Biochemist: An asparagine on one strand of the target, bacterial guanyl-specific ribonuclease Sa, sits at the heart of this nanobody's site.

The target sequence is: MKLITKGFSLLLSSLTLIGLSPLAEGKATFQPITEETGTTITAQRQMSTLPINQLPREAQITINLIYKGGPFPYRQDGTIFRNREKRLPPAPVGYYREYTVPTPGSPNRGARRLVTGQGNEIYYTGDHYRSFVRVQ

The starting nanobody is: EVQLQASGGGLVQPGGSLRLSCAASGISILFARMSWYRQAPGKQREVVATIAIANNIKYQDSVEGRFTISRDMAKNTVYLQMNSLKPEDTAVYFCNANKRSEGEEEYWGQGTQVTVSS

Computed backbone of the complex, before any changes:
């Protein structure tokens, strides 16, 4: 007769490998946490981070413009980012602003963005706000 | 370890000028809202000037037009140019960095004394 392991069962470490790798192209990945007690895993630990020098060059240039306060190449730059899908930490409307990261050769603004917070946070997305990495 | 080294205080006559410096180490001022605070004897510490991302600058009303906050990213240093100093500007001045990560990280420098006296 095998015993009932003490409420264990939950999080099989199938969070093994794959989608866990941080991606330099700005896709955020959650770092998996394995609970040895079988307790509820904390779902959101931290956002993936990238140093400035590992961002695309156009993002680095855009960060410099943001720091200077402009001028910006697109009329949408510096407008409010509302964080409606709540992928960034909760904050009042107006806390976040968005900026275009130009995609070379693109006839439009592309999918690359920087988002800033009033606490000087900088986030990067390569997929039009579907995922973020924090810039450090 | 984060350190904020404030300097440039001193004794000056009314109408004079001083320039305070805050050299940061262990933190990039790019990622922090940088502020100057002051505390006069017997008073609460109060914010004097703040500089944030996108060159978003705010001043306390009593210093606006006389004080200028600025920064030098190459030196990782924030400045407070204080002109037209008045006796009521006499205080210990503190540099402050506020960095938002998973929570709020706040760092304070040592104060530098500014005395405006005839």
């Amino acid at each position: 007769m095998k015993l009932i392991t003490k409420g264990f069962s939950l999080l099989l470490s199938s969070l093994t490998l794959i989608g866990l790798s941080p991606l330099a192209e700005g896709k955020a990945t959650f770092q998996p946490i394995t609970e040895e007690t079988g307790t509820t895993i904390t779902a959101q630990r931290q956002m993936s981070t990238l140093p400035i020098n590992q961002l695309p060059r156009e993002a680095q240039i855009t960060i410099n413009l943001i720091y200077k306060g402009g001028p910006f190449p697109y009329r949408q730059d510096g407008t409010i980012f509302r964080n409606r899908e709540k992928r960034l930490p909760p904050a009042p409307v107006g806390y976040y602003r968005e900026y275009t990261v130009p995609t070379p050769g693109s006839p439009n603004r592309g999918a690359r963005r920087l988002v800033t917070g009033q606490g000087n946070e900088i986030y990067y997305t390569g997929d039009h706000y579907r995922s973020f990495v924090r810039v450090q | 370890e984060v350190q904020l080294q404030a300097s440039g205080g001193g004794l000056v006559q009314p109408g004079g000028s001083l320039r305070l410096s805050c050299a940061a180490s262990g933190i990039s001022i790019l990622f922090a809202r940088m502020s100057w605070y002051r505390q006069a004897p017997g008073k609460q510490r109060e914010v004097v000037a703040t500089i944030a991302i996108a060159n978003n600058i705010k001043y306390q009303d009593s210093v606006e037009g006389r004080f200028t906050i600025s920064r030098d990213m190459a030196k990782n240093t924030v400045y407070l140019q204080m002109n037209s100093l008045k006796p009521e500007d006499t205080a210990v001045y503190f540099c402050n960095a506020n960095k938002r990560s998973e929570g709020e990280e706040e760092y304070w420098g040592q104060g530098t004394q500014v005395t405006v006296s005839s």

What surrounds it?

Structural biologist: Every structure and binding outcome here comes from computation, not measurement. Numbering runs sequentially along each chain, without an antibody scheme. That asparagine, Asn120, hydrogen-bonds to the backbone of binder Leu30, Ala32 and Ile53. Nearby, the target presents Ile66 and Tyr67 on a helix, and Glu121 and Ile122 on the strand. Mutations are always in the binder, and the partners we name are the target's.

Biochemist: Take lysine in place of Phe31 in CDR1, and threonine in place of Ser101 in CDR3. Phe31 packs against Ile52, Ile122, Val135 and Gln136; Ser101 grazes Arg134. How does binding look?

Structural biologist: Poor; predicted binding deteriorates. Lys31 makes only glancing contacts, Thr101 still grazes Arg134, and framework Arg71 and Met73 stop packing on Tyr67. A charged chain probably replaces the ring badly on that greasy patch.

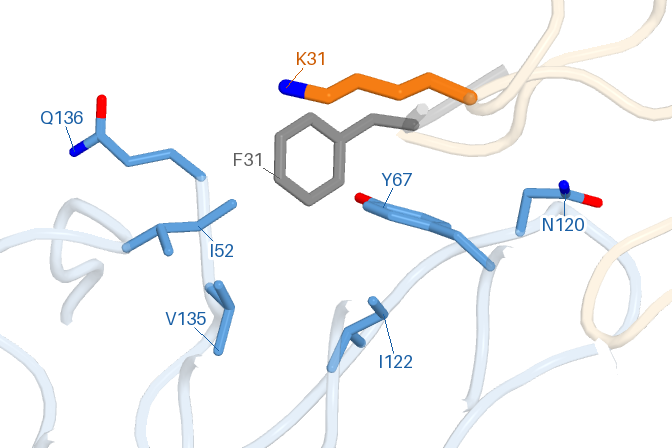
Lysine in place of Phe31 near target Ile52, Ile122, Val135 and Gln136, with the old side chain gray, the new orange and target residues blue. In every panel, a dashed line is a polar contact in that particular model; the description keeps to bonds found in a majority of the models.

Biochemist: Consider lysine in place of Arg33, which hydrogen-bonds to the Gln118 backbone, and leucine in place of CDR2's Ile53, which packs on Ile66, Thr116, Asn120 and Ile122. Is this a weaker binder?

Structural biologist: Not weaker; stronger, by prediction, so it becomes the current lead. Lys33 loses the hydrogen bond, while Leu53 keeps the same partners. Leucine may fit better, but the contacts don't explain the gain.

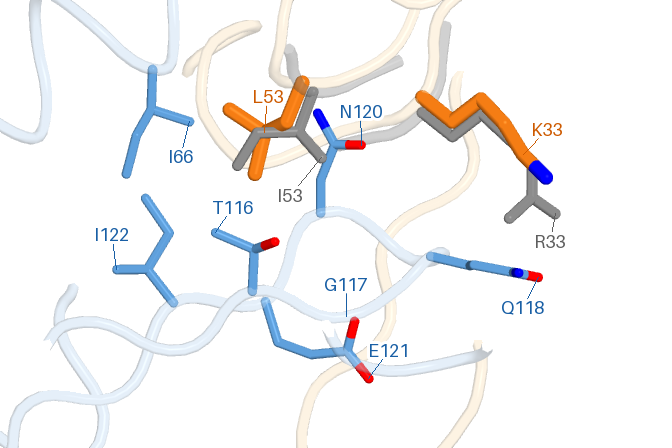
Leucine in place of Ile53 and lysine in place of Arg33, with target Ile66, Gln118, Asn120 and Ile122.

Biochemist: Now phenylalanine in place of that Leu53, and lysine in place of Arg100, which hydrogen-bonds to Tyr95 and rests against Glu121. True or false: this would outperform the current lead.

Structural biologist: False; it is predicted to underperform badly, with no reliable placement on the target. The ring may overcrowd leucine's niche, though Lys100 could contribute.

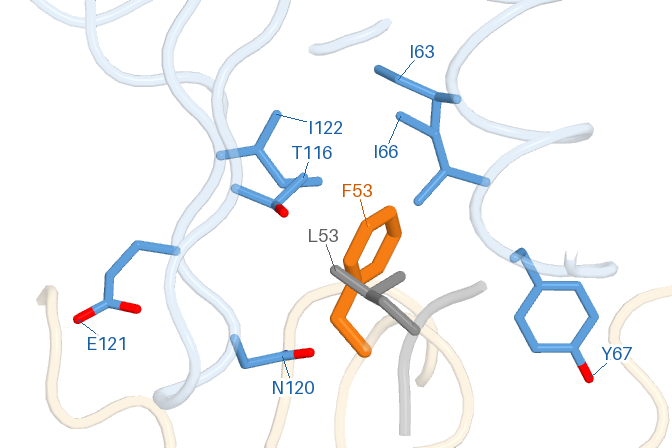
Phenylalanine in place of Leu53, with target Ile66, Tyr67, Thr116 and Ile122.

Biochemist: How about glycine in place of Ala32, whose backbone bonds to Asn120, and threonine in place of Lys99, which brushes Gly119?

Structural biologist: Very poor; expected binding falls sharply, and the complex is left uncertain. Glycine may loosen CDR1 where its backbone must meet Asn120.

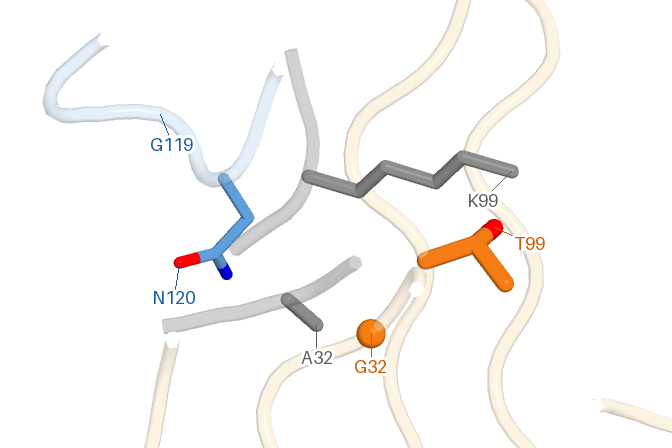
Glycine in place of Ala32 and threonine in place of Lys99, beside target Gly119 and Asn120.

Biochemist: Next, arginine in place of Asn56 and isoleucine in place of Glu104. Neither old residue touches the target consistently. Does binding weaken?

Structural biologist: No, it is predicted to strengthen, and both mutations enter the current lead. Arg56 skims Gly117, Gln118 and Asn120, while Ile104 finds no lasting partner. Such sparse contacts leave the improvement unexplained.

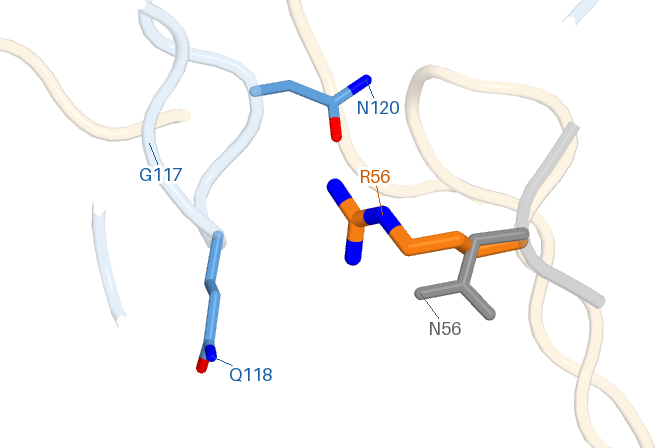
Arginine in place of Asn56, near target Gly117, Gln118 and Asn120.

Biochemist: True or false: isoleucine in place of Leu53, between Ile66 and Ile122, with leucine in place of Ser101, at the edge of Arg134, would beat the current lead.

Structural biologist: False; modelled binding is far worse. Ile53 adds Tyr67 and Leu101 packs on Arg134, but binder Leu30 loses Ile63, and Arg56 approaches the positive Arg97. Extra contacts needn't mean a better fit.

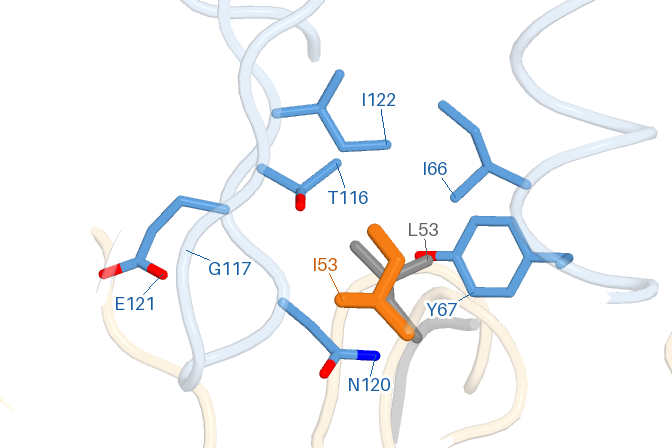
Isoleucine in place of Leu53, with target Ile66, Tyr67, Asn120 and Ile122.

Biochemist: How does aspartate in place of Ala32, the Asn120 partner, look with glycine in place of Arg100, which now lies against Gly119 and Glu121?

Structural biologist: Predicted binding deteriorates greatly, and no convincing complex emerges. Aspartate may put charge into tight quarters, while glycine leaves no side chain for packing.

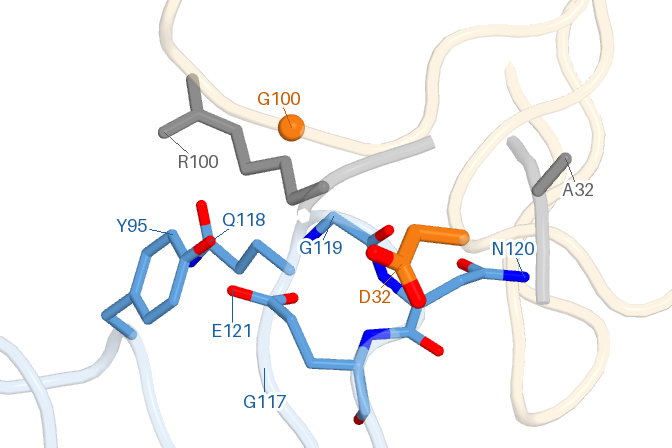
Glycine in place of Arg100 and aspartate in place of Ala32, overlaid on the earlier design's pose, with target Gly119, Asn120 and Glu121.

Biochemist: Would lysine in place of both Asn98 and Ser101 weaken binding? They lightly touch Gly119 and Arg134, respectively.

Structural biologist: Not weaker, just about equivalent in the prediction, so the current lead stays. Lys98 has no stable contact and Lys101 grazes Arg134. Binder Arg100 gains a salt bridge to Glu121, without evident net benefit.

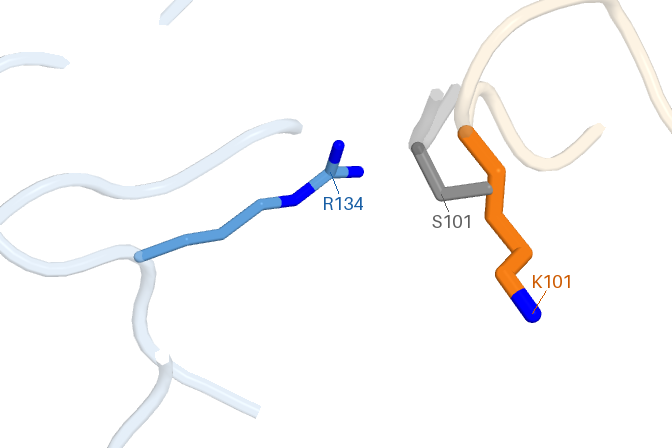
Lysine in place of Ser101, beside target Arg134.

Biochemist: Take valine in place of Ala54, which bonds backbone to backbone with Ile66, and tyrosine in place of Arg100, over Gly119 and Glu121. True or false: this variant wins.

Structural biologist: False; it is expected to bind less well. Val54 keeps its bond and reaches Phe72, while Tyr100 retains the packing and bonds through its backbone to Arg134. The binder shifts, perhaps to accommodate the bulk.

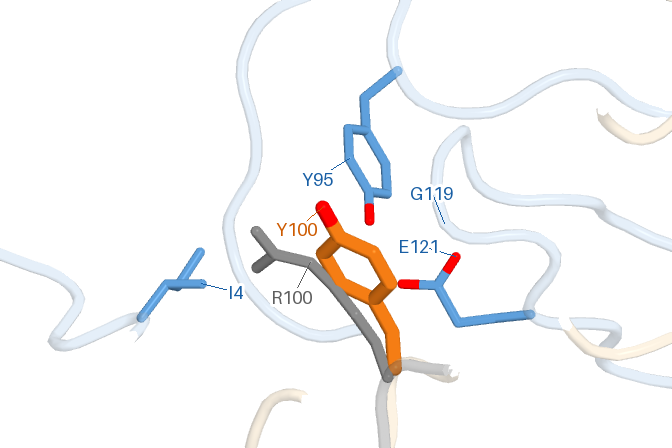
Tyrosine in place of Arg100, with the old binder overlaid on the new pose, near target Tyr95, Gly119 and Glu121.

Biochemist: What about arginine in place of Lys33, which skims Gln118 and Asn120, plus leucine in place of that same Arg100?

Structural biologist: Very poor; computed binding drops steeply. Arg33 doesn't recover its original hydrogen bond, and Leu100 keeps Glu121 but loses Gly119. The binder moves, pressing Arg56 against Arg97 and pulling Leu30 off Ile63, which may outweigh new bonds to Tyr99 and Arg134.

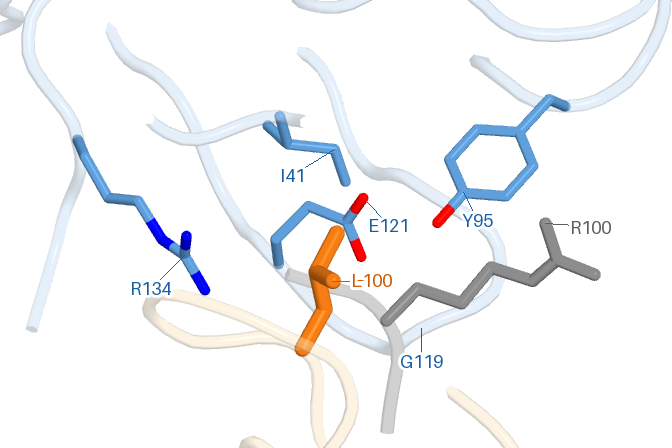
Leucine in place of Arg100, with target Gly119, Glu121 and Arg134.

Biochemist: Consider valine in place of Leu53, in its hydrophobic niche, and methionine in place of Arg56, which brushes Gly117, Gln118 and Asn120. A weaker binder?

Structural biologist: Yes, predicted to be much weaker. Val53 loses Ile66 and Ile122, and Met56 makes no regular contact. The pose changes, breaking backbone bonds from Leu30 to Asn120 and Met73 to Tyr67. Valine seems too short to span the niche.

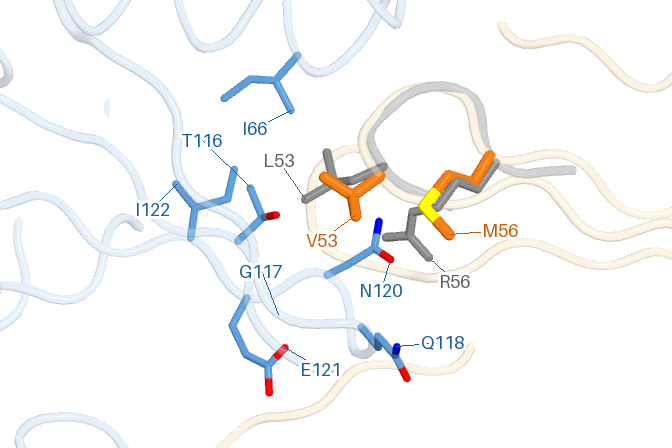
Valine in place of Leu53 and methionine in place of Arg56, with target Ile66, Gln118, Asn120 and Ile122.

Biochemist: Now isoleucine in place of Phe31, on the Ile52 and Val135 patch, and histidine in place of Arg100, against Gly119 and Glu121. True or false: this outperforms the current lead.

Structural biologist: False; it underperforms in the prediction. In a shifted pose, His100 hydrogen-bonds to Tyr95 and Glu121, but Ile31 leaves the patch. Hydrophobicity alone apparently cannot replace the ring's reach.

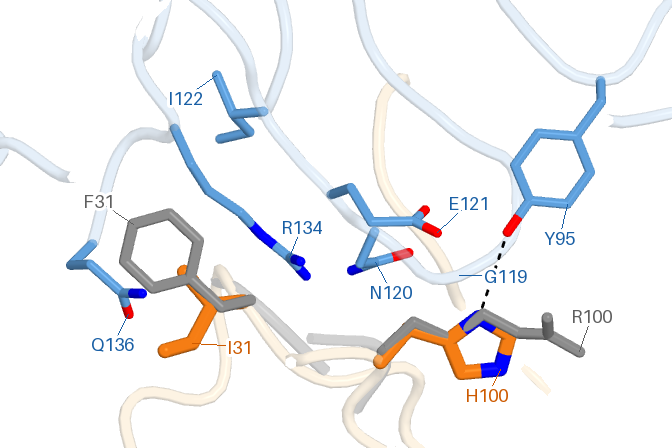
Histidine in place of Arg100 and isoleucine in place of Phe31, with target Tyr95, Glu121, Ile122 and Gln136.

Biochemist: How does tyrosine in place of Asn98, which grazes Gly119, look with valine in place of Arg100, which covers Gly119 and Glu121?

Structural biologist: Promising; predicted binding improves, making this the current lead. The binder repositions, with both residues packing on Gly119 and Val100 also on Glu121. Glycine exposes the target's backbone, which may suit a flat ring, though neither mutation is tested alone.

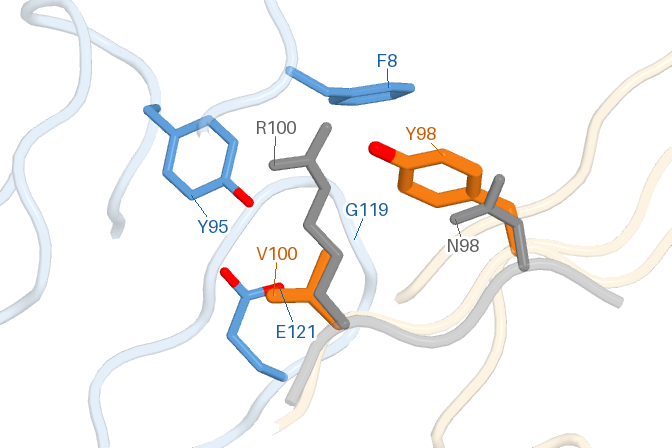
Valine in place of Arg100 and tyrosine in place of Asn98, with target Tyr95, Gly119 and Glu121.

Biochemist: Take methionine in place of that Tyr98, and aspartate in place of Asn55, which skirts Ile66 through Gly69. Is it weaker?

Structural biologist: Yes, far weaker as modelled. The pose moves, Asp55 loses its touch on Ile66, and Met98 only brushes Gly119. Losing the ring may matter, as may the added charge.

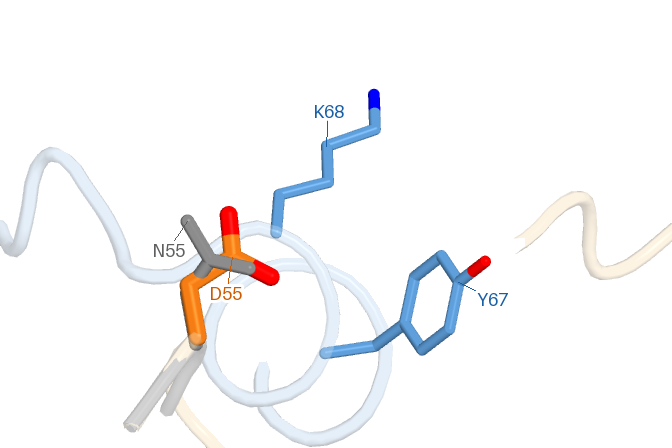
Aspartate in place of Asn55, with the old binder overlaid on the new pose, beside target Tyr67 and Lys68.

Biochemist: Consider asparagine in place of Leu30, which packs on Ile63 and Tyr67, and tryptophan in place of Glu102, which grazes Gln46 and Arg134. True or false: this comes out ahead.

Structural biologist: False; it is predicted to fall far behind, without a trustworthy pose. Polar asparagine probably suits that hydrophobic helix face poorly, and tryptophan may add crowding.

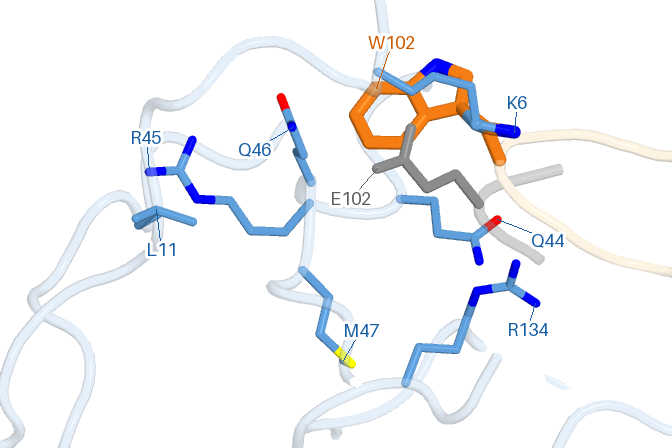
Tryptophan in place of Glu102, with target Arg45, Gln46 and Arg134.

Biochemist: How about valine in place of Ala52, just touching Asn120, and phenylalanine in place of Ile104, which has no consistent partner?

Structural biologist: Expected binding deteriorates severely, and the binder's position is unresolved. Valine might crowd Asn120, but the old contacts reveal little.

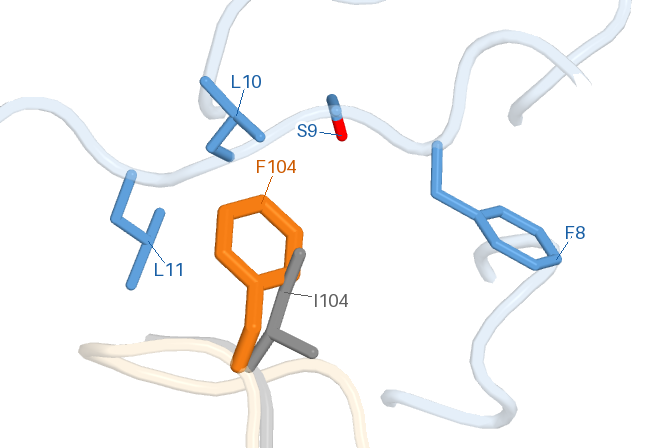
Phenylalanine in place of Ile104, overlaid on the earlier design's pose, near target Phe8, Leu10 and Leu11.

Biochemist: Would proline in place of Ala32 and valine in place of Leu53 weaken binding? Both old residues bond to Asn120 through their backbones.

Structural biologist: Yes, greatly, by prediction, and no dependable complex appears. Proline lacks an amide hydrogen and constrains the loop, while valine may again underfill the niche.

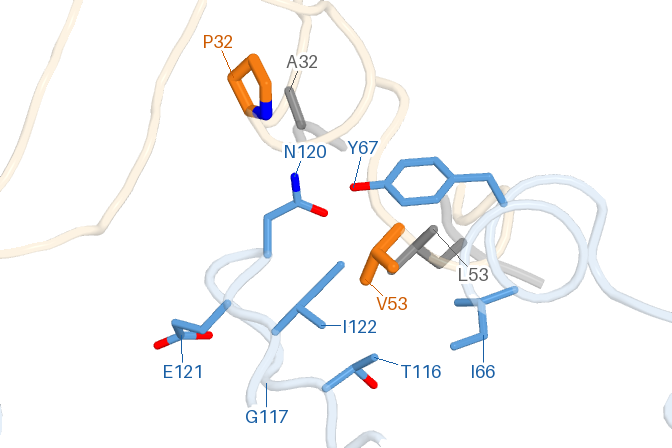
Valine in place of Leu53 and proline in place of Ala32, with target Ile66, Asn120 and Ile122.

Biochemist: Which design is best overall?

Structural biologist: The one carrying Lys33, Leu53, Arg56, Tyr98, Val100 and Ile104. It is predicted to bind far better than the start, with a confidently modelled interface.

Its sequence is: EVQLQASGGGLVQPGGSLRLSCAASGISILFAKMSWYRQAPGKQREVVATIALANRIKYQDSVEGRFTISRDMAKNTVYLQMNSLKPEDTAVYFCNAYKVSEGIEEYWGQGTQVTVSS

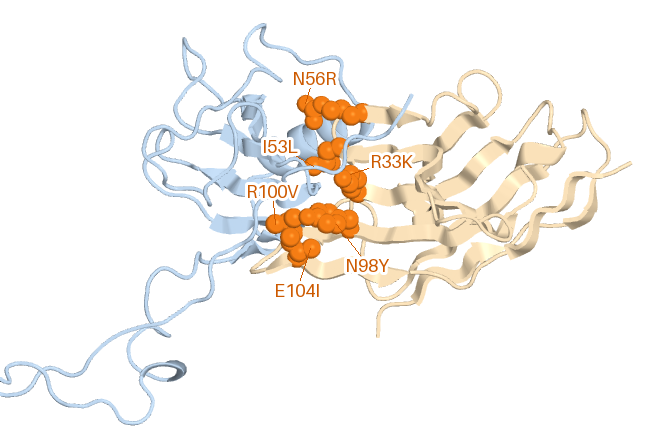
The final complex, with the target pale blue, the binder pale orange and side chains that differ from the start as orange spheres.

Biochemist: So what does this target want?

Structural biologist: The predictions favor backbone hydrogen bonds from binder positions 30, 32 and 53 to target Asn120, and from 54 to Ile66, surrounded by fitted hydrophobic packing. That means leucine at 30 against Ile63 and Tyr67, phenylalanine at 31 over Ile52, Ile122 and Val135, alanine at 32, and leucine at 53 between Ile66 and Ile122. Framework Arg71 and Met73 hold Tyr67, while Tyr98 and Val100 together cover Gly119 and Glu121.

They disfavor losing the ring at 31, replacing Ala32, resizing 53, or enlarging the alanines at 52 and 54. Since the mutations come in pairs, each individual preference remains an inference.